# Reading mutations in an antibody against a Bacteroides efflux protein

The starting design is an antibody Fv that sits against the helices of an outer membrane efflux protein from Bacteroides oleiciplenus YIT 12058, possibly a single domain of it.

Target: MYSEIEQAVADMNGQADEFYQADRQEEAMKIAHQLNLRKYEEGLVSAIDLHTSANRLMQARAEKLNARLKYSLKKRLVNYYKGEPFIGE

Starting design: VH: QVQLQESGAEVMKPGASVKISCKATGYTSDDEDMEWMKQRPGGGLEYIGEIDEVLGGTYYNEKFKGKATFTADTSSNTAYMQLSSLTSEDSAVYYCARDGPTLDYWGQGTTLTVSS VL: DIELTQSPATLSVTPGDSVSLSCRASQSVSNRLHWYQQKSHEPPRLLIKYASDSESGIPSRFSGSGSGTDFTLSINSVETEDFGMYFCGQFYDIPSTFGGGTKLEIK

Predicted complex (target, then binder):
């Protein structure tokens, strides 16, 4: 099996998957909060319900940010390995 | 929403150097890297490389080592690409782009024309 | 480097036609293939991410399919604003690479 470079690429793509999942979750929470906002304006849900969905959206955004940063770190490692000259082949 | 504003079009002579800027604005200061692409007329896109604007780490596609140099000024949220020893092969539109694994945001492009 | 081969190079169609654009990778890129639209004098615009997931605000007539090495962008009932260039890009390995593009033009 090839070496630290292929493992680093696999790890980077694992973080890209986590980012994709976090991105989908953030979109779902945004839609849910927008629905709750409309219901709140119509008197159909409480201010507590509105704040609950707002907090879930903010948490999803934080998780998306964290996943993006982890992807960037793994990408840095791939960049580091690929930036060194090839020797002996 | 992130917006990327590149510097204006340049007309340069062979052998000169040019520095293209890309300023990021909007609320996403937690974005990772600035990536750079080249597009020749009628052609596809080529990835030049990237710079981590916070840590200063760089990666250059082998095709562009020695041609492109990245720097950044974190206080102004501006990344720079310098192209050296210009030839007609460097005539292209250059894009900066951002936002992780999908590149959601692109600058408007900087047209570089190298002619004698 | 992973090569992406797009075909056909040009599609000439009448508005209302449905079309499919192909992108083939020289090795597996899993689902790390994205589709971009580029109109004249504009930067690329992300249409489809991760082979099949539409970007927010993209009309439903655009869809993507495939994984590994063979990918398809489908446009159901082409509209006049859809004419332009379409690129695929892979972000599985570094350097990221792009296909040569397919030009969608009016017949």
């Amino acid at each position: 099996m090839y070496s630290e470079i292929e493992q680093a690429v696999a790890d980077m793509n694992g973080q890209a998957d986590e980012f994709y999942q976090a991105d989908r979750q953030e979109e779902a929470m945004k839609i849910a909060h927008q629905l709750n906002l409309r219901k709140y304006e119509e008197g159909l849900v409480s201010a507590i319900d509105l704040h609950t969905s707002a907090n879930r959206l903010m948490q999803a955004r934080a998780e998306k940010l964290n996943a993006r940063l982890k992807y960037s770190l793994k990408k840095r490692l791939v960049n580091y390995y690929k930036g060194e000259p090839f020797i002996g082949e | 929403q992130v917006q990327l504003q590149e510097s204006g079009a340049e007309v340069m002579k062979p052998g000169a150097s040019v520095k293209i800027s890309c300023k990021a604005t909007g609320y996403t200061s937690d974005d990772e890297d600035m990536e750079w692409m080249k597009q020749r007329p009628g052609g596809g896109l080529e990835y030049i490389g990237e710079i981590d604007e916070v840590l200063g780490g760089t990666y250059y596609n082998e095709k562009f080592k020695g041609k492109a140099t990245f720097t950044a000024d974190t206080s102004s949220n501006t990344a720079y690409m310098q192209l050296s020893s210009l030839t007609s092969e460097d005539s292209a539109v250059y894009y900066c782009a951002r936002d992780g694994p999908t590149l959601d945001y692109w600058g408007q492009g900087t047209t570089l024309t190298v002619s004698s | 480097d992973i090569e992406l081969t797009q075909s056909p190079a040009t599609l000439s169609v009448t508005p209302g036609d449905s079309v499919s654009l192909s992108c083939r990778a020289s090795q597996s890129v899993s689902n790390r293939l994205h589709w971009y639209q580029q109109k004249s004098h504009e930067p690329p615009r992300l249409l489809i991410k991760y082979a099949s997931d539409s970007e927010s605000g993209i009309p439903s007539r655009f869809s993507g399919s495939g994984s590994g090495t063979d990918f398809t962008l489908s446009i159901n009932s082409v509209e006049t604003e859809d004419f332009g260039m379409y690129f695929c890009g892979q972000f599985y390995d570094i350097p990221s690479t792009f296909g040569g593009g397919t030009k969608l033009e009016i017949k």

Structures and outcomes here are all model predictions, untested by experiment. Numbering is sequential along each chain; antibody residues carry VH or VL, and bare residue names belong to the target.

VH D33, VH E35 and VH E50 form salt bridges with K75, and VH D99 with R68. VL R32 engages N13 and D17, VL Y50 lies against Y20, and VL I94 contacts M12, K75, V78 and K82. This design is the first lead.

## Mutant 1

What follows from VH D to Y at position 30 and G to W at position 57? Predicted affinity decreases. VH W57 reaches L73 and R76, but VH Y30 only grazes L65, where the aspartate packed, and VH D99 loses its bridge to R68. The added bulk apparently fails to compensate.

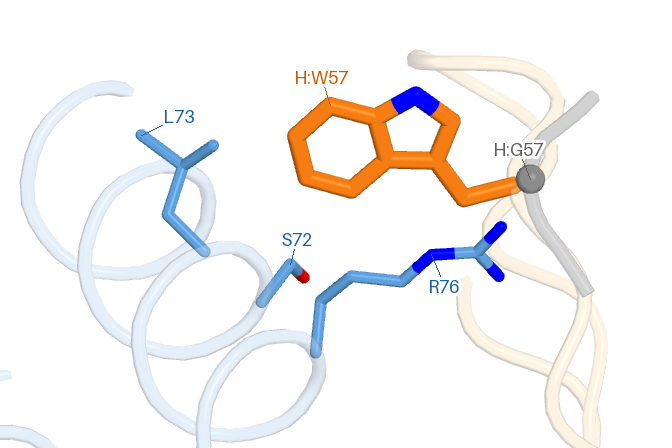
VH G to W at position 57 near S72, L73 and R76, with the old side chain gray, the new orange and target residues blue. Dashes in these pictures mark polar contacts in a single prediction; only those that persist from model to model count as bonds in the text.

## Mutant 2

How about VH D to V at position 30 and E to W at position 50? Computed binding is about unchanged. VH V30 leaves L65, while VH W50 trades polar bonds to K75 and N79 for packing on K75 and R76. The pose shifts and VH E32 pairs with R68, perhaps offsetting the losses.

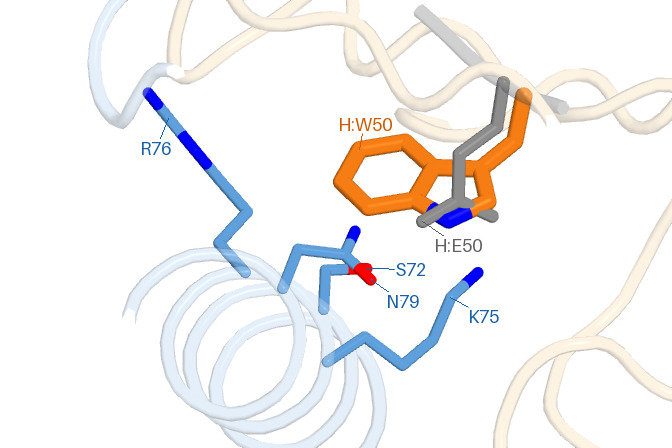
VH E to W at position 50, with S72, K75, R76 and N79.

## Mutant 3

How do VL Y to H at position 50 and D to G at position 93 fare? The calculation disfavors them. VL H50 keeps Y20 and adds F19, but glycine cannot pair with K82. Salt bridges from VH D33 to K75 and VL R32 to D17 also disappear, suggesting an electrostatic cost.

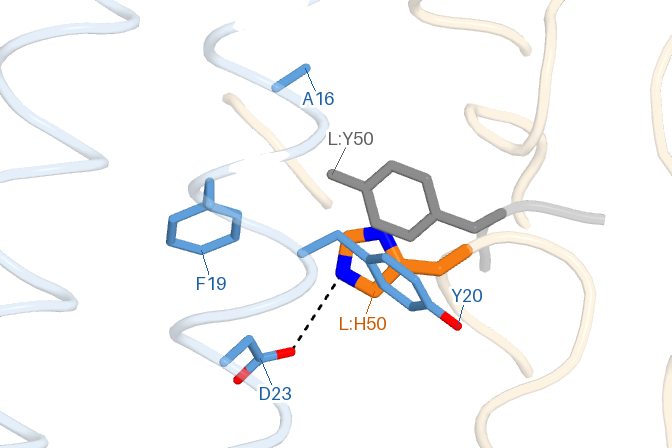
VL Y to H at position 50, with A16, F19, Y20 and D23.

## Mutant 4

What happens with VH D to S at position 33 and VL I to L at position 94? Computed binding goes down. Serine gives up the K75 salt bridge. Leucine, branched differently from isoleucine, keeps K75 and V78 but stops packing on M12 and K82. Either loss could matter.

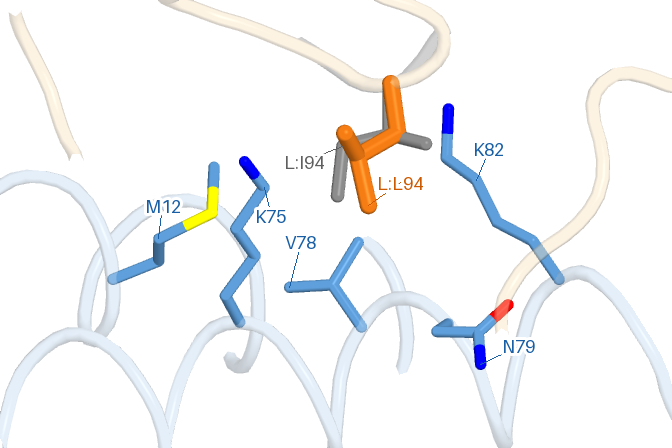
VL I to L at position 94, with M12, K75, V78, N79 and K82.

## Mutant 5

What do VH E to D at position 32 and Y to S at position 59 do? Predicted affinity holds about level. VH D32 touches R68, where glutamate had no steady partner. VH S59 loses K82 but hydrogen-bonds to N79, so the ring seems dispensable here.

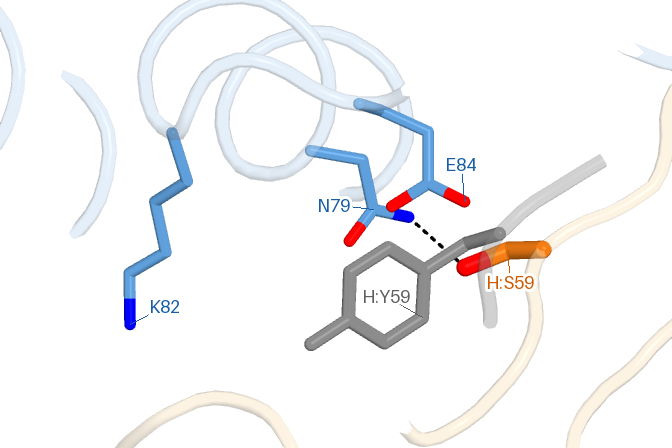
VH Y to S at position 59, with N79, K82 and E84.

## Mutant 6

Consider VL Y to F at position 92 and D to L at position 93: what results? The pair is computed to be strongly unfavorable. It removes a hydroxyl from the residue against N13 and the charge facing K82. No reliable pose emerges, leaving the cause uncertain.

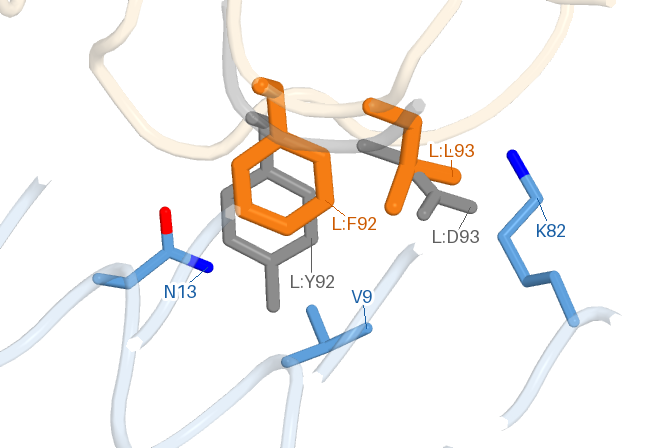
VL Y to F at position 92 and D to L at position 93, with V9, N13 and K82.

## Mutant 7

Where do VH E to M at position 35 and VL D to K at position 53 lead? Predicted affinity falls. VL K53 still meets Y20, but neutral VH M35 scarcely reaches K75. VH D99 switches from R68 to K75 and VH E32 takes over R68, a reshuffle that apparently falls short.

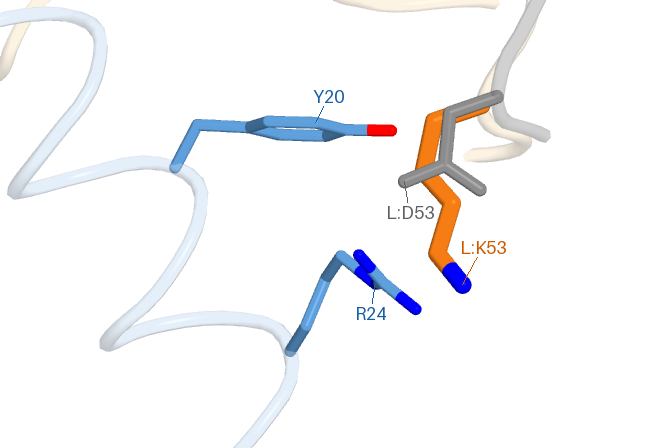
VL D to K at position 53, with Y20 and R24.

## Mutant 8

What is the effect of VH E to R at position 50 and VL R to E at position 32? Computed binding drops sharply, and the pose is unresolved. The original residues paired with K75 and D17, so reversing their charges plausibly turns attraction into repulsion.

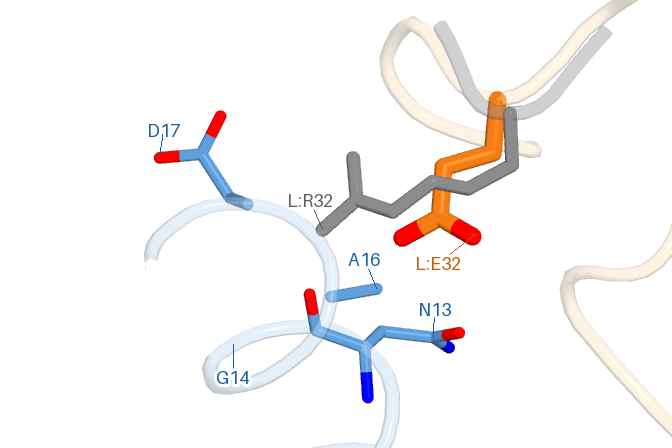
VL R to E at position 32, with N13, G14, A16 and D17.

## Mutant 9

How about VH E to N at position 35 and VL D to N at position 53? The calculation disfavors this mutant. VL N53 hydrogen-bonds to Y20, but VH N35 loses K75. Although VH E32 picks up R68, the bridges from VH D99 to R68 and VL K49 to D23 break, probably outweighing the gains.

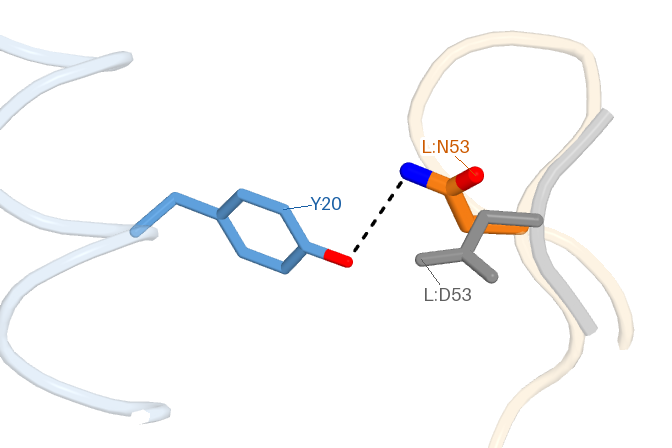
VL D to N at position 53, with Y20.

## Mutant 10

What comes of VH E to Q at position 50 and VL I to N at position 94? Predicted affinity decreases, with no dependable pose to inspect. Neutralizing a partner of K75 could hurt, as could placing a polar amide against nonpolar M12 and V78.

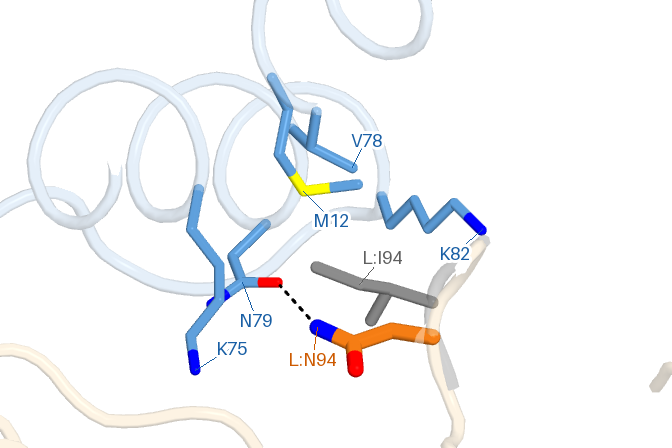
VL I to N at position 94, with M12, K75, V78, N79 and K82.

## Mutant 11

And VL F to Y at position 91 with I to S at position 94? They are computed to be unfavorable. VL Y91, like the phenylalanine, only brushes the target. VL S94 hydrogen-bonds to N79 but abandons M12, K75 and V78, suggesting that a polar bond poorly replaces this packing.

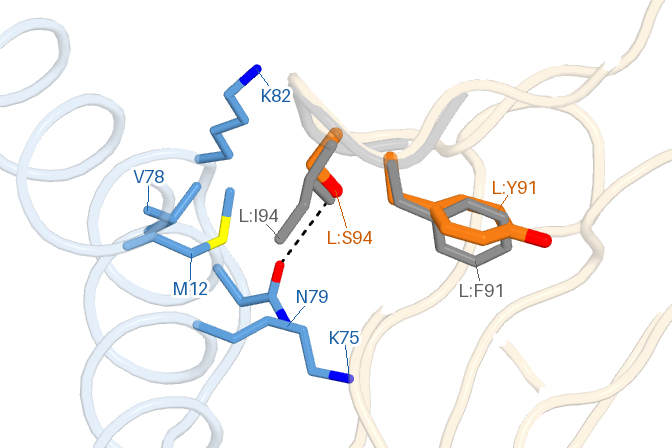
VL I to S at position 94 and F to Y at position 91, with M12, K75, V78, N79 and K82.

## Mutant 12

How do VH E to Y at position 32 and D to N at position 99 perform? Predicted affinity increases, making this the current lead. Where glutamate had no steady contact, VH Y32 packs against F19, D23 and K64 and hydrogen-bonds to the last two, using both ring and hydroxyl.

VH N99 gives up R68, but in the shifted pose VH D33 and the backbones of VH D30 and VH D31 engage it. VH E35 loses its K75 bridge. The tyrosine is a plausible source of the gain, though neither mutation is tried alone.

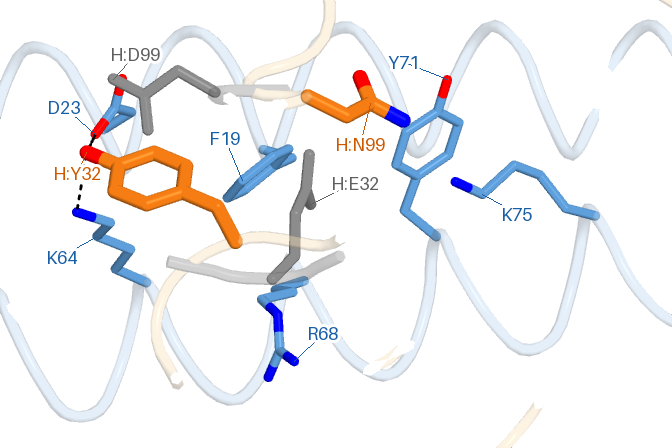
VH E to Y at position 32 and D to N at position 99, with F19, D23, K64, R68, Y71 and K75.

## Mutant 13

What about VL R to S at position 32 and Y to S at position 92? Computed binding goes down from the current lead. VL S32 loses N13 and D17. VL S92 hydrogen-bonds to N13 but no longer packs on it or V9. Serines seem too short to cover this patch.

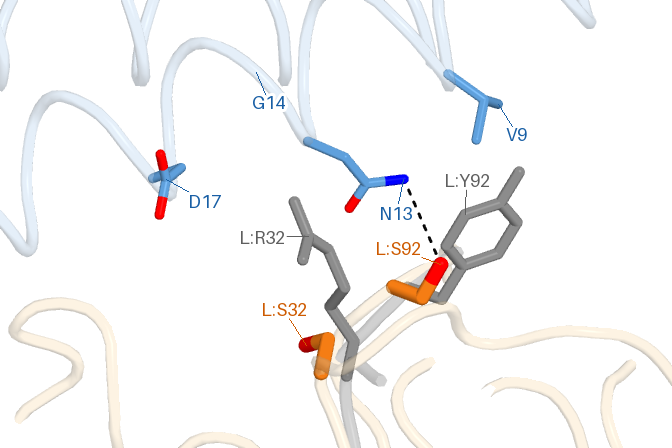
VL R to S at position 32 and Y to S at position 92, with V9, N13, G14 and D17.

## Mutant 14

What changes with VH G to I at position 100 and T to K at position 102? The calculation is essentially indifferent. VH I100 packs on D23, which glycine hardly touched, and VH K102 keeps the threonine's contact with Y20. VH P101 loses Y20, possibly cancelling any benefit.

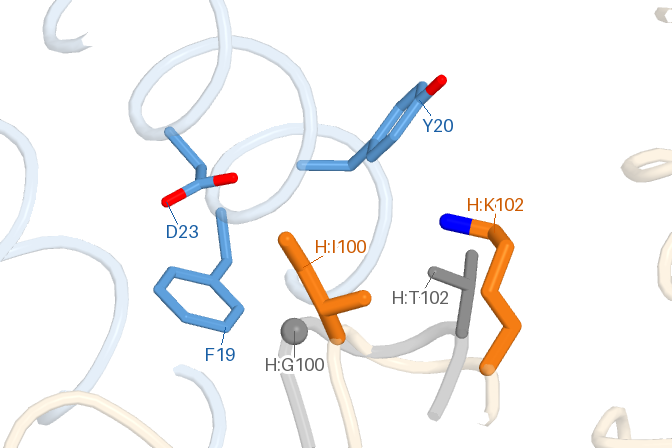
VH G to I at position 100 and T to K at position 102, with F19, Y20 and D23.

## Mutant 15

What follows from VL R to Y at position 32 and I to T at position 94? Predicted affinity decreases steeply. VL Y32 keeps N13 and replaces the D17 salt bridge with packing and a hydrogen bond. The smaller, more polar VL T94 retains its backbone bond to K82 but loses M12, K75 and V78, the likelier cost.

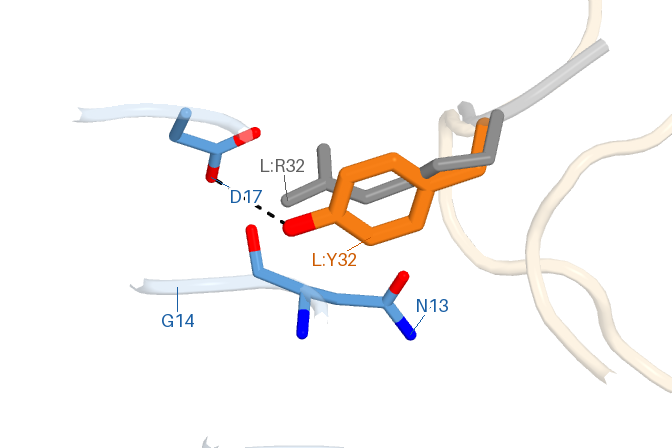
VL R to Y at position 32, with N13, G14 and D17.

## Mutant 16

What follows from VH V to L at position 54 and VL R to Y at position 32? Computed binding goes up, and this becomes the current lead. The longer VH L54 packs on R68 and L69, where valine only skimmed R68. VL Y32 again engages N13 and D17. Its presence in both mutants points to VL T94 as the problem in mutant 15, without showing which mutation helps here.

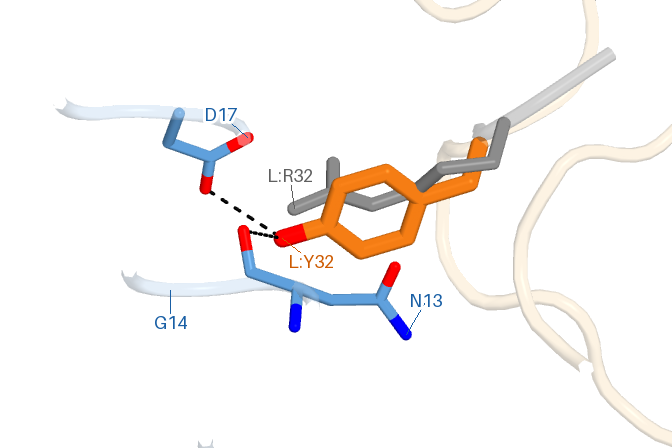
VL R to Y at position 32, with N13, G14 and D17.

## Mutant 17

How do VH G to D at position 57 and L to S at position 103 fare? The calculation favors them, and both carry into the current lead. VH D57 pairs with R76, which glycine left alone, and VH Y59 gains a hydrogen bond to that residue's backbone. VH position 103 has no steady contact either way, so the new salt bridge is the likelier explanation.

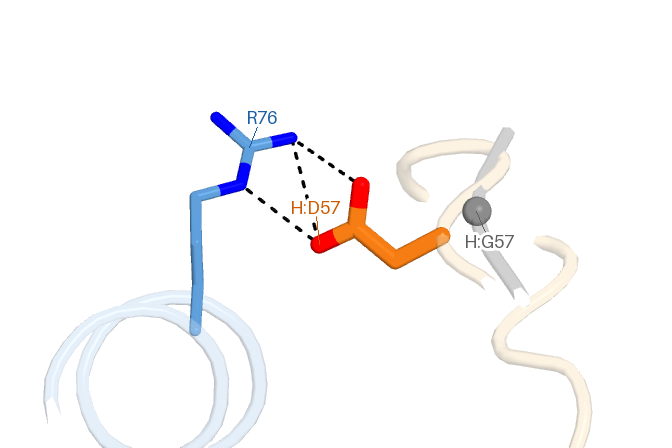
VH G to D at position 57, with R76.

## Mutant 18

What happens with VH D to E at position 30 and P to K at position 101? The pair is computed to be unfavorable. VH E30 preserves the backbone bond to R68. VH K101 keeps A16 and hydrogen-bonds to N13 but loses F19, Y20 and Y71, aromatics that probably suit the compact, nonpolar proline better.

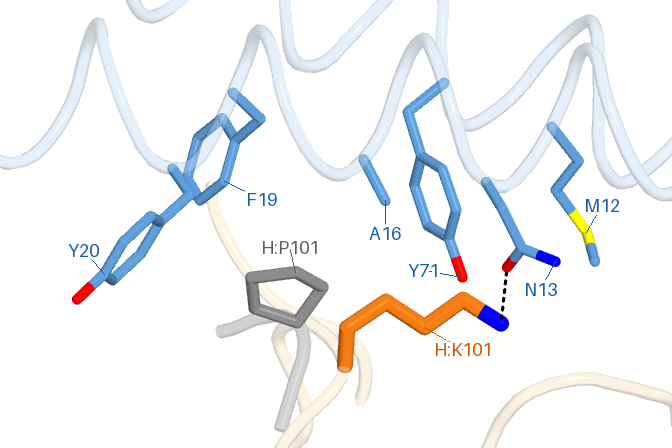
VH P to K at position 101, with M12, N13, A16, F19, Y20 and Y71.

## What this target wants

Mutant 17 is the best overall, with a confidently modelled interface and predicted binding far above the start. It carries VH Y32, VH L54, VH D57, VH N99, VH S103 and VL Y32.

Final design: VH: QVQLQESGAEVMKPGASVKISCKATGYTSDDYDMEWMKQRPGGGLEYIGEIDELLGDTYYNEKFKGKATFTADTSSNTAYMQLSSLTSEDSAVYYCARNGPTSDYWGQGTTLTVSS VL: DIELTQSPATLSVTPGDSVSLSCRASQSVSNYLHWYQQKSHEPPRLLIKYASDSESGIPSRFSGSGSGTDFTLSINSVETEDFGMYFCGQFYDIPSTFGGGTKLEIK

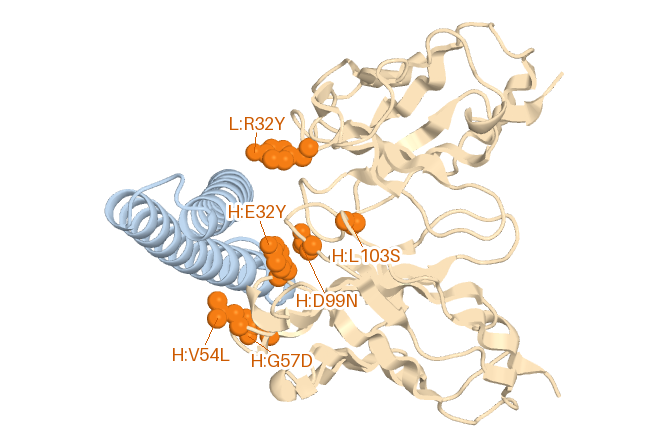
The final complex, with the target pale blue, the antibody pale orange and side chains that differ from the start as orange spheres.

With the caveat that every mutation came paired, the predictions favor acids at VH positions 33, 52 and 57 and VL position 93, facing R68, K75, R76 and K82. VH E50 also pairs with K75, though tryptophan is tolerated there. They favor tyrosines that combine packing with hydrogen bonds: VH Y32 at F19, D23 and K64, and VL Y32 and VL Y92 around N13. Nonpolar contact comes from VH L54 at R68 and L69, VH P101 against the aromatics, and VL I94 at M12 and V78.

The predictions argue against reversing paired charges, shrinking VL positions 32 and 92 together, or putting lysine at VH position 101. They are most consistent about VL I94: every mutant that replaces it, even with leucine, has lower predicted affinity.